# Side-chain replacements in a minibinder against an Rrf2 family regulator

The target is a bacterial transcriptional regulator of the Rrf2 family.

Target sequence: MLKLTKKIDYGLLAIAYIAGNYGERVVNTKEIAEMYSIPVELLAKILQRMVKEGLITSVSGPKGGYSLSKSPSDITVAQIISALEGDLNILSCSEEANDKCYQFEKCNIRTPMQKLEYRIMDLLNKTKLEELIESYVPKPV

Starting minibinder: SEDLDDILDEFPDEISELLYELGANDEEVRDVVNAAIRRAMRLAEEYRRRNPGGKVDRREFRRELSKEYAEAARKIREIVRRKRRQ

The two are predicted to dock like this:
Amino acid sequence: MLKLTKKIDYGLLAIAYIAGNYGERVVNTKEIAEMYSIPVELLAKILQRMVKEGLITSVSGPKGGYSLSKSPSDITVAQIISALEGDLNILSCSEEANDKCYQFEKCNIRTPMQKLEYRIMDLLNKTKLEELIESYVPKPV
Amino acid sequence: SEDLDDILDEFPDEISELLYELGANDEEVRDVVNAAIRRAMRLAEEYRRRNPGGKVDRREFRRELSKEYAEAARKIREIVRRKRRQ
């Protein structure tokens, strides 16, 4: 079973919600936390991390909040996950001192999981944030 | 001071696992997580205040922070156990 951390899950929900309001308004932390039942202090740390990594911009003041730092079409899912976890090691191990044959697949390591990992990484690098918000529309009155 | 921010940005795997198992939709669980993070931030401020220009003891800070998160995990497990009996 493939598991993502709750930090990644909450981060994706939050940035997709912010992206759905891109160019229209900033979005505050409490609003997102209430929408998705996220512990507000945890969400605040996630948002601060995404500010630090340049994905969103913080706006100060009583009507402050967050907005994307650039268009949703310019942000990949891989970038979001990397910002939250550091490295994209979703399924398997990292490279070691004996990683000189990166392109070469060994029979013992050429499992269905390794092939799946390559495809997942490629998908994440090619998937834009814009694609995740297509069904999200801010609710008017 | 910068070094503590990196530690604070880490989220304990144990709490993440519990949130997956139980869902974070429970208000009591959210309250426990929020309180633990607030205590972690206060603890970091205390450590920074003790050593304003020097190196903060990162190992001691991690140890104390681990205690806070372990207590939070225990409280979450208790909440889950109680609610599953209902």
């Amino acid at each position: 079973m493939l598991k993502l951390t709750k930090k990644i899950d909450y981060g994706l929900l939050a940035i997709a919600y912010i992206a759905g309001n891109y160019g229209e308004r900033v979005v505050n932390t409490k609003e997102i936390a209430e929408m998705y039942s996220i512990p507000v202090e945890l969400l605040a740390k996630i948002l601060q991390r995404m500010v630090k990594e340049g994905l969103i911009t913080s706006v100060s003041g009583p009507k402050g909040g967050y907005s994307l730092s650039k268009s949703p079409s310019d942000i990949t899912v891989a970038q979001i996950i990397s910002a939250l976890e550091g490295d994209l090691n979703i399924l398997s191990c990292s490279e070691e001192a004996n990683d000189k044959c990166y392109q070469f697949e060994k029979c013992n390591i050429r499992t269905p999981m390794q092939k799946l990992e390559y495809r997942i990484m490629d998908l994440l690098n090619k998937t834009k944030l814009e694609e995740l918000i297509e069904s999200y529309v801010p609710k008017p009155v | 001071s910068e070094d503590l921010d990196d530690i604070l940005d880490e989220f304990p795997d144990e709490i993440s696992e519990l949130l997956y198992e139980l869902g974070a939709n429970d208000e009591e669980v959210r309250d426990v997580v929020n309180a633990a993070i607030r205590r972690a931030m206060r603890l970091a401020e205390e450590y920074r205040r003790r050593n304003p220009g020097g190196k903060v003891d990162r190992r001691e800070f991690r140890r104390e922070l681990s205690k806070e998160y372990a207590e939070a995990a225990r409280k979450i497990r208790e909440i889950v156990r109680r609610k599953r009996r209902q």

All structures and binding outcomes here are computed predictions, with no affinity measurements behind them.

## Y20R + V33I

The starting sequence is the first working design. Its Y20, in helix 1, rests against target K6, and its V33, in helix 2, against target P39. With arginine and isoleucine in their places, the binder is predicted to bind much more weakly. No reliable complex emerges. Arginine may be repelled by the lysine, or isoleucine may crowd the proline, but the two effects cannot be separated.

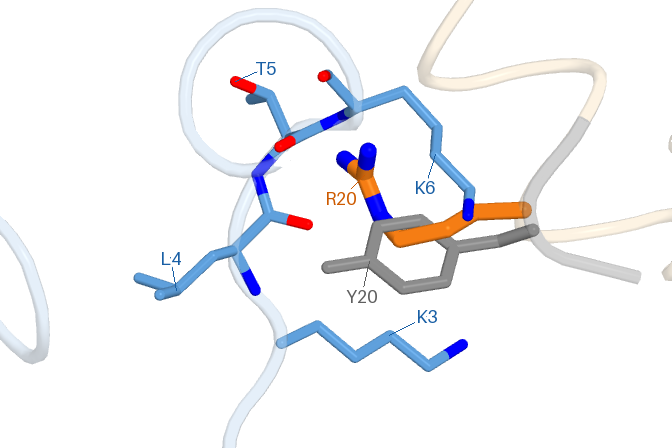
Y20R, overlaid on the earlier design's pose near target K3 to K6, with the old side chain gray, the new one orange and target residues blue. Throughout, dashed lines are the polar contacts of just the one model drawn; a bond that most other predictions lack is treated as absent in the text.

## R30M

Binder R30, in helix 2, lies against S37 and P39 in a target loop. The predicted effect of methionine here is negative, and the binder's placement becomes uncertain. Methionine is also long and flexible, so the loop probably favors arginine's polar, charged tip or its extra reach.

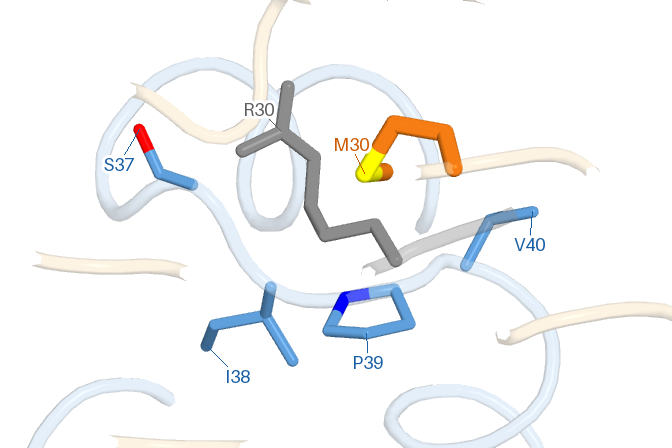
R30M beside target S37, I38, P39 and V40.

## L8Q + D9Y

In binder helix 1, L8 grazes target K45 and D9 forms a salt bridge with it. Changing them to glutamine and tyrosine has a strongly negative predicted effect, leaving no dependable binding mode. Loss of the charge pair is a plausible cause, although glutamine could contribute.

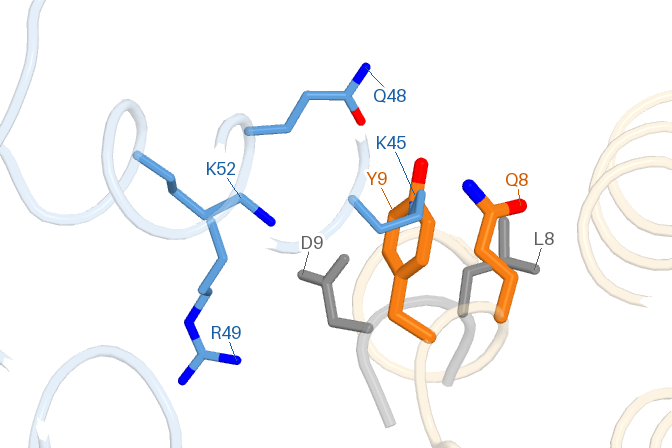
L8Q + D9Y, overlaid on the earlier design's pose near target K45, Q48, R49 and K52.

## D9A

Alanine at binder position 9 removes the carboxylate that pairs with target K45 and leaves L8 alone. This variant is predicted to bind far more weakly, with no well-defined complex. Because alanine is small and suits a helix, the missing negative charge is a likelier explanation than crowding or a disturbed fold.

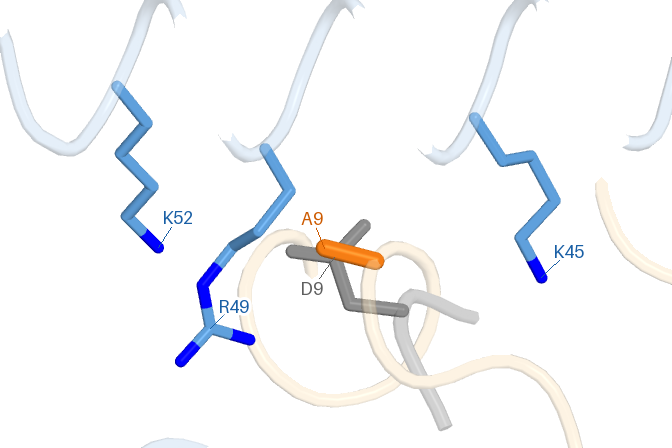
D9A near target K45, R49 and K52.

## I37V

Binder I37, in helix 2, sits against target E41 and L42. Shortening it to valine leaves predicted binding essentially unchanged, and the working design keeps isoleucine. Valine reaches the same residues, which suggests that the extra carbon adds little here.

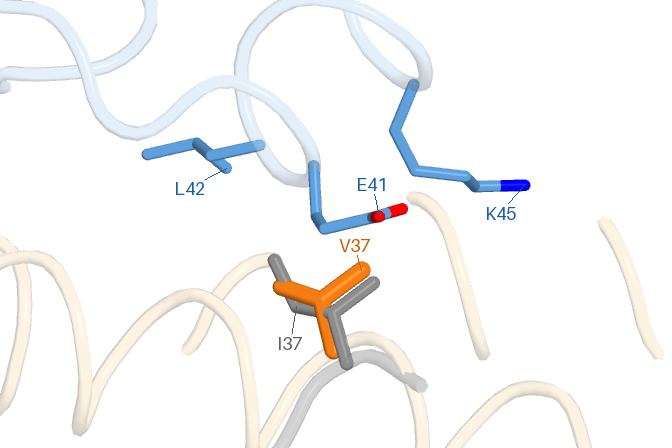
I37V facing target E41, L42 and K45.

## N34M

Binder N34, in helix 2, touches target P39 and E41 and hydrogen-bonds to the backbone of V40 and E41. Methionine in its place has a large negative predicted effect, and no convincing arrangement of the chains remains. A target helix begins here, and helix starts typically expose backbone NH groups. Asparagine's amide probably satisfies them in a way methionine cannot.

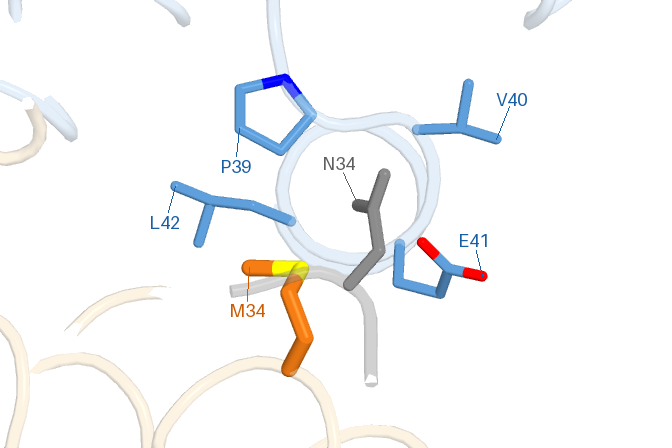
N34M beside target P39 through L42.

## V33F

Phenylalanine replaces the binder valine that meets target P39. Much weaker binding is predicted, and the model cannot place the binder with confidence. The aromatic ring is probably too large for a spot where the chains approach closely.

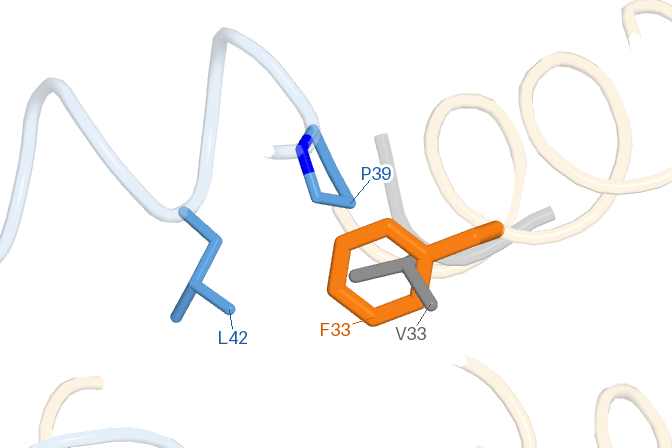
V33F near target P39 and L42.

## Y20D

Binder Y20, which leans on target K6, becomes aspartate. The predicted effect is strongly positive, and this variant becomes the working design. D20 contacts target T5 and K6 and hydrogen-bonds to the K6 backbone, while a salt bridge between binder E17 and target K3 disappears. A smaller polar side chain seems to fit this junction of loop and helix better than tyrosine does.

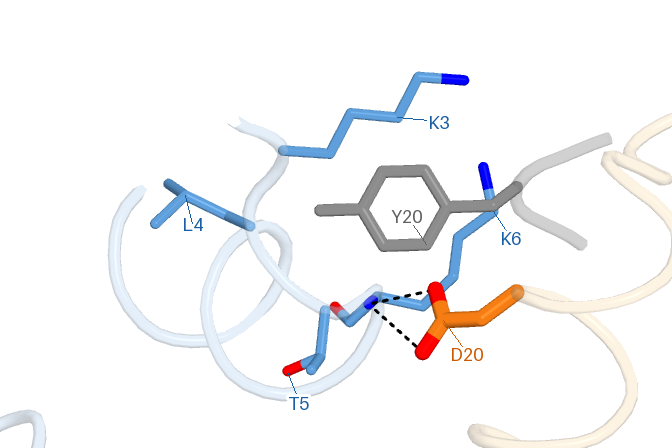
Y20D alongside target K3, L4, T5 and K6.

## S16L

In the working design, S16 of helix 1 only brushes target K6, K7 and L42. With leucine there, the binder is predicted to bind more tightly, and the replacement is carried forward. L16 nestles against those residues and target Y10. It likely fills a hydrophobic hollow formed by the ring, the target leucine and the hydrocarbon stems of the lysines.

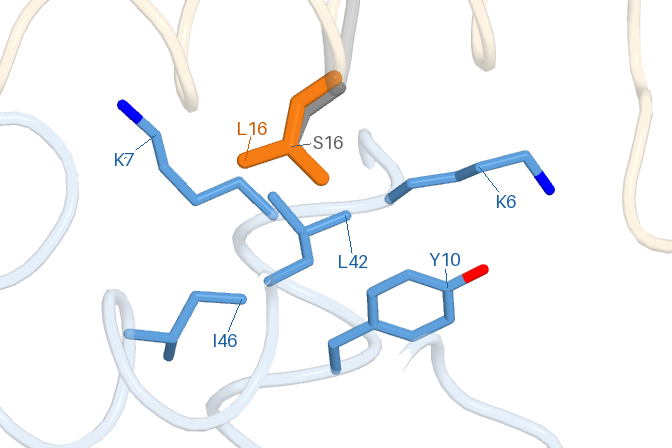
S16L among target K6, K7, Y10, L42 and I46.

## V33L + R38K

Binder V33 now touches target P39 and L42, while R38, further along helix 2, lies against target E41 and forms a salt bridge with it. Substituting leucine and lysine, respectively, has a strongly negative predicted effect. No trustworthy complex is available to inspect. Both replacements preserve chemical class, so shape or reach probably matters at one or both positions.

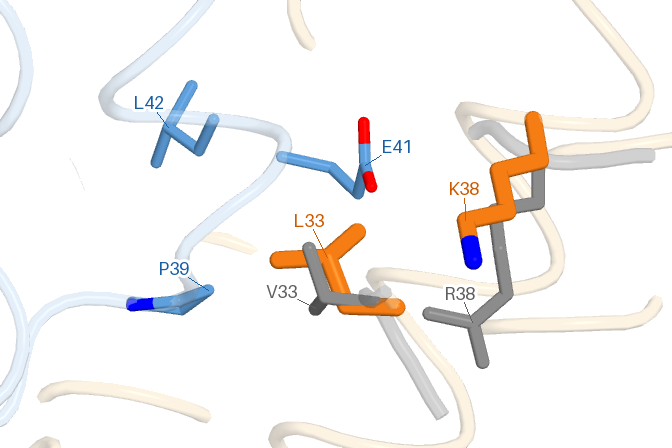
V33L + R38K near target P39, E41 and L42.

## D20H

Histidine replaces binder D20, which touches target T5 and K6 and bonds to the K6 backbone. The predicted effect is about neutral, so aspartate stays. H20 retains only the contact with K6. Neither the negative charge nor the hydrogen bond therefore appears essential, and the earlier gain may owe more to removing tyrosine.

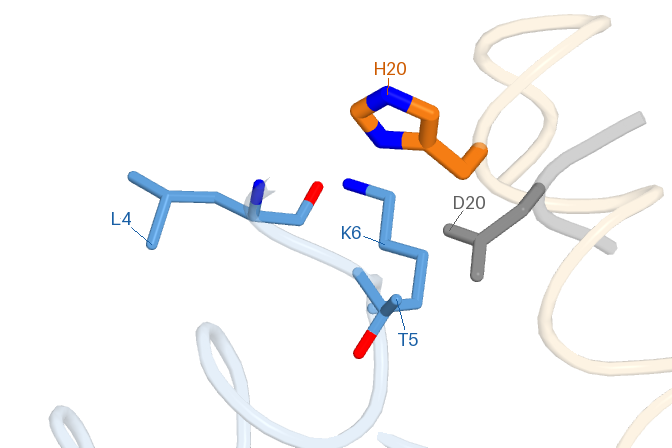
D20H beside target L4, T5 and K6.

## R30Q + N34L

Binder R30 spans target S37, I38 and P39, and binder N34 bonds to the backbone just beyond. A variant with glutamine at 30 and leucine at 34 is predicted to bind much more weakly, and its docking is unresolved. Leucine is close to asparagine in size but cannot make its hydrogen bonds. That fits the N34M result, though shortening residue 30 may also cost something.

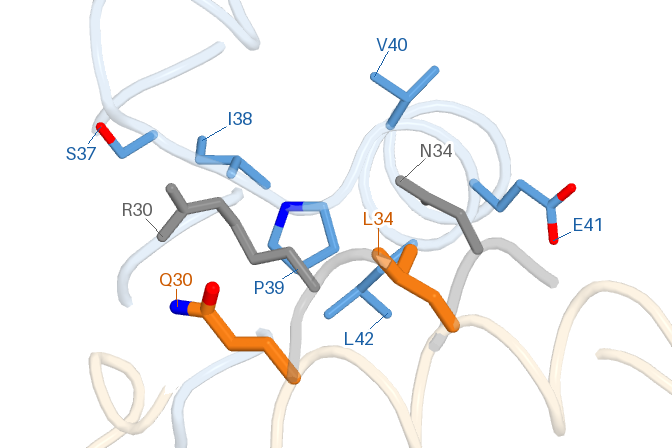
R30Q + N34L along target S37 through L42.

## R30E + I37V

Glutamate reverses the charge of binder R30 on the target's S37 to P39 loop, and valine shortens binder I37 over target E41 and L42. Together their predicted effect is negative. E30 touches only P39, and V37 meets target E41 and K45 but loses L42. Since I37V alone was neutral in an earlier background, reduced coverage of the loop is a reasonable suspect, but this pair does not isolate it.

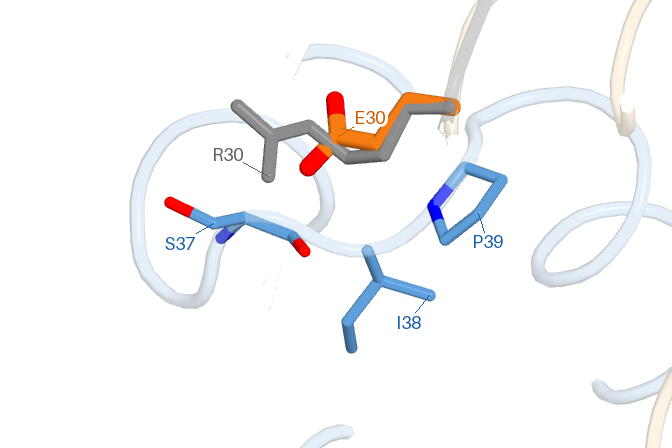
R30E against target S37, I38 and P39.

## L16Q + M41G

Binder L16 sits among target K6, K7, Y10 and L42, whereas binder M41, in helix 2, skims target E41 and K45. When they become glutamine and glycine, predicted binding is far weaker. Q16 instead contacts target T5 and bonds to the K7 backbone, and G41 has no persistent partner. New contacts from binder F11 to target L42 and from binder D20 to target K3 do not compensate. Glutamine may leave the hydrophobic hollow unfilled, and glycine may loosen helix 2.

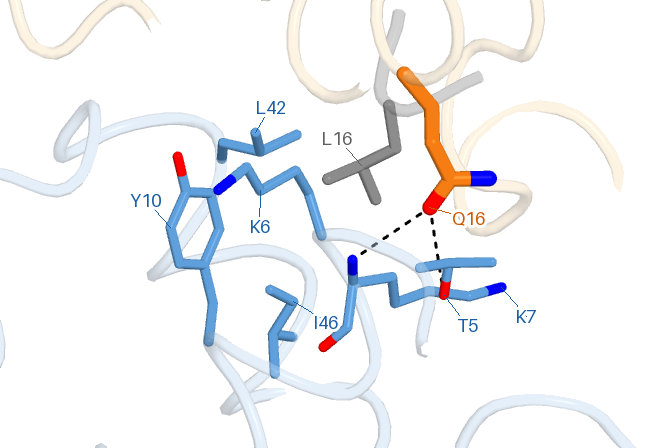
L16Q among target T5, K6, K7, Y10 and L42.

## D20H + I37M

This variant puts histidine at binder D20, next to target T5 and K6, and methionine at binder I37, next to target E41 and L42. It is predicted to bind more weakly. H20 makes only glancing contact with target L4 to K6, while M37 keeps its neighbors and adds target K45. Histidine alone was tolerated, so the longer methionine, or the combination, may shift how the binder sits.

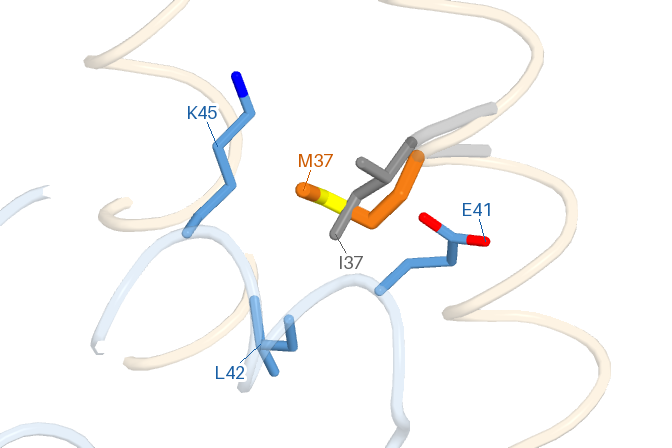
I37M facing target E41, L42 and K45.

## P12V + M41D

Binder P12, in helix 1, rests on target K45, and binder M41 lightly touches target E41 and K45. Replacing them with valine and aspartate has a positive predicted effect, and both enter the working design. V12 keeps the K45 contact, and D41 forms a salt bridge with K45 despite lying near the like-charged target E41. Binder D9 also gains contact and a salt bridge with target R49. The added charge pairs may help, as may a more regular helix without proline, but neither replacement is tested alone.

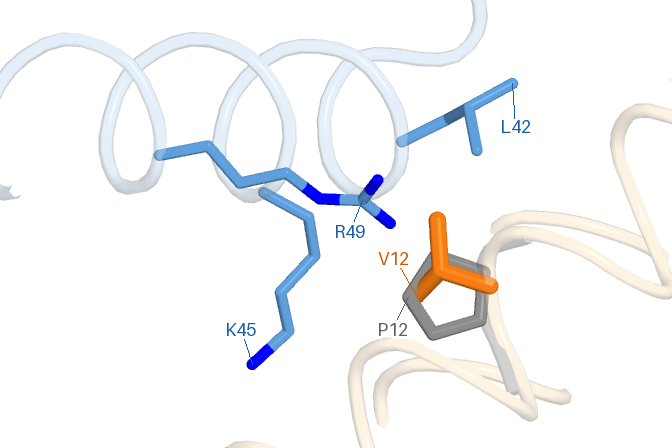
P12V near target L42, K45 and R49.

## N34H

Histidine offers a different polar group at binder N34, which touches target P39 and bonds to the backbone of V40 and E41. The predicted effect is large and negative. H34 still touches E41, but the hydrogen bonds and the P39 contact are gone. Polarity alone seems insufficient, and the site probably requires asparagine's particular geometry.

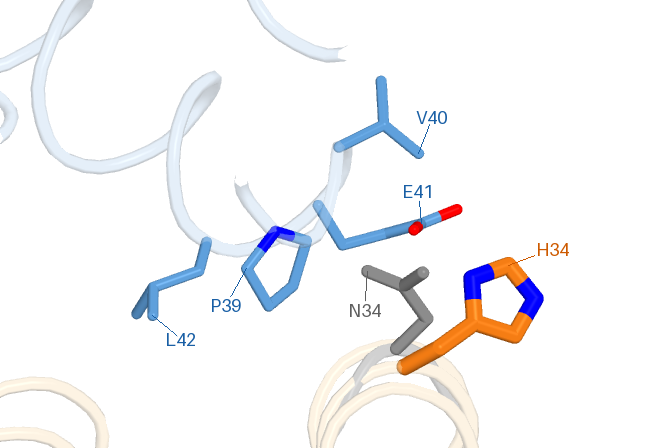
N34H beside target P39, V40, E41 and L42.

## L19Y

Binder L19, in helix 1, lies against target K6. With tyrosine here, the binder is predicted to bind more weakly, so leucine is retained. Y19 contacts target Y10 and P39 instead of K6, and binder loop residue N25 loses its hydrogen bond to the target S37 backbone. The larger ring may displace that loop.

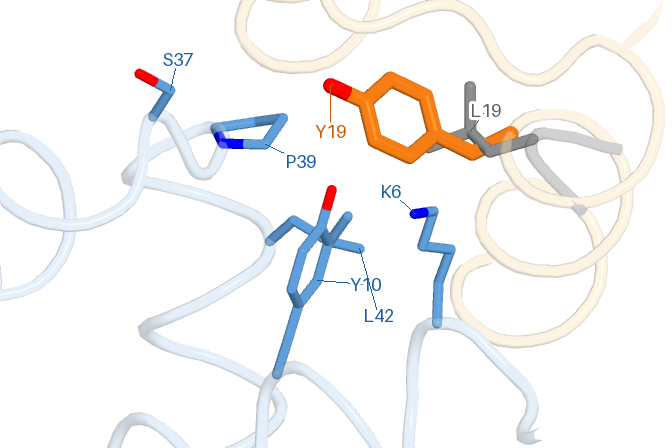
L19Y among target K6, Y10, S37, P39 and L42.

## P12V + S16L + Y20D + M41D

The best design of the series carries these four replacements. Its complex is modelled with confidence, and it is predicted to bind much more tightly than the starting design.

Final sequence: SEDLDDILDEFVDEILELLDELGANDEEVRDVVNAAIRRADRLAEEYRRRNPGGKVDRREFRRELSKEYAEAARKIREIVRRKRRQ

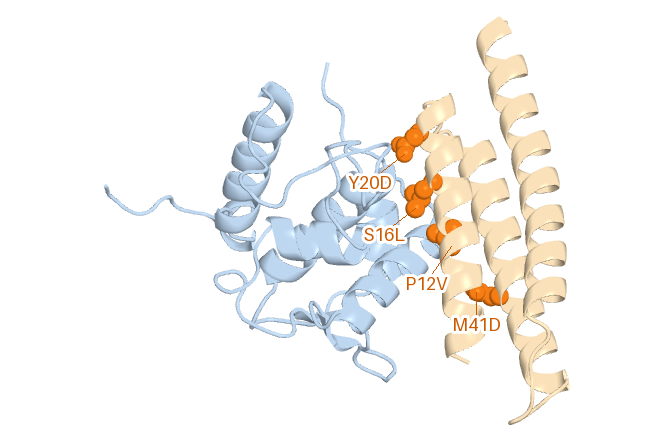
The whole final complex, with the target pale blue, the binder pale orange and side chains that differ from the start as orange spheres.

Along binder helix 1, the predictions favor leucine at 16, set among target K6, K7, Y10 and L42, and leucine over tyrosine at 19. Position 20 prefers a polar residue smaller than tyrosine, with aspartate and histidine about equal. The target's basic side chains are met by acids: binder D9 pairs with target R49, binder D13 with target K7 and R49, and binder D41 with target K45. Binder V12 also rests on K45, though it is supported only together with D41.

Along binder helix 2, the clearest preference is asparagine at 34, bonded to the backbone of target V40 and E41. Around it, the predictions favor arginine at 30 across the target loop, compact valine at 33, and isoleucine or valine at 37, with arginine retained at 38 opposite target E41. They argue against removing the acid at 9, enlarging 33 or giving up the amide at 34. Paired replacements also cast doubt on glutamine at 16, methionine at 37 and glycine at 41.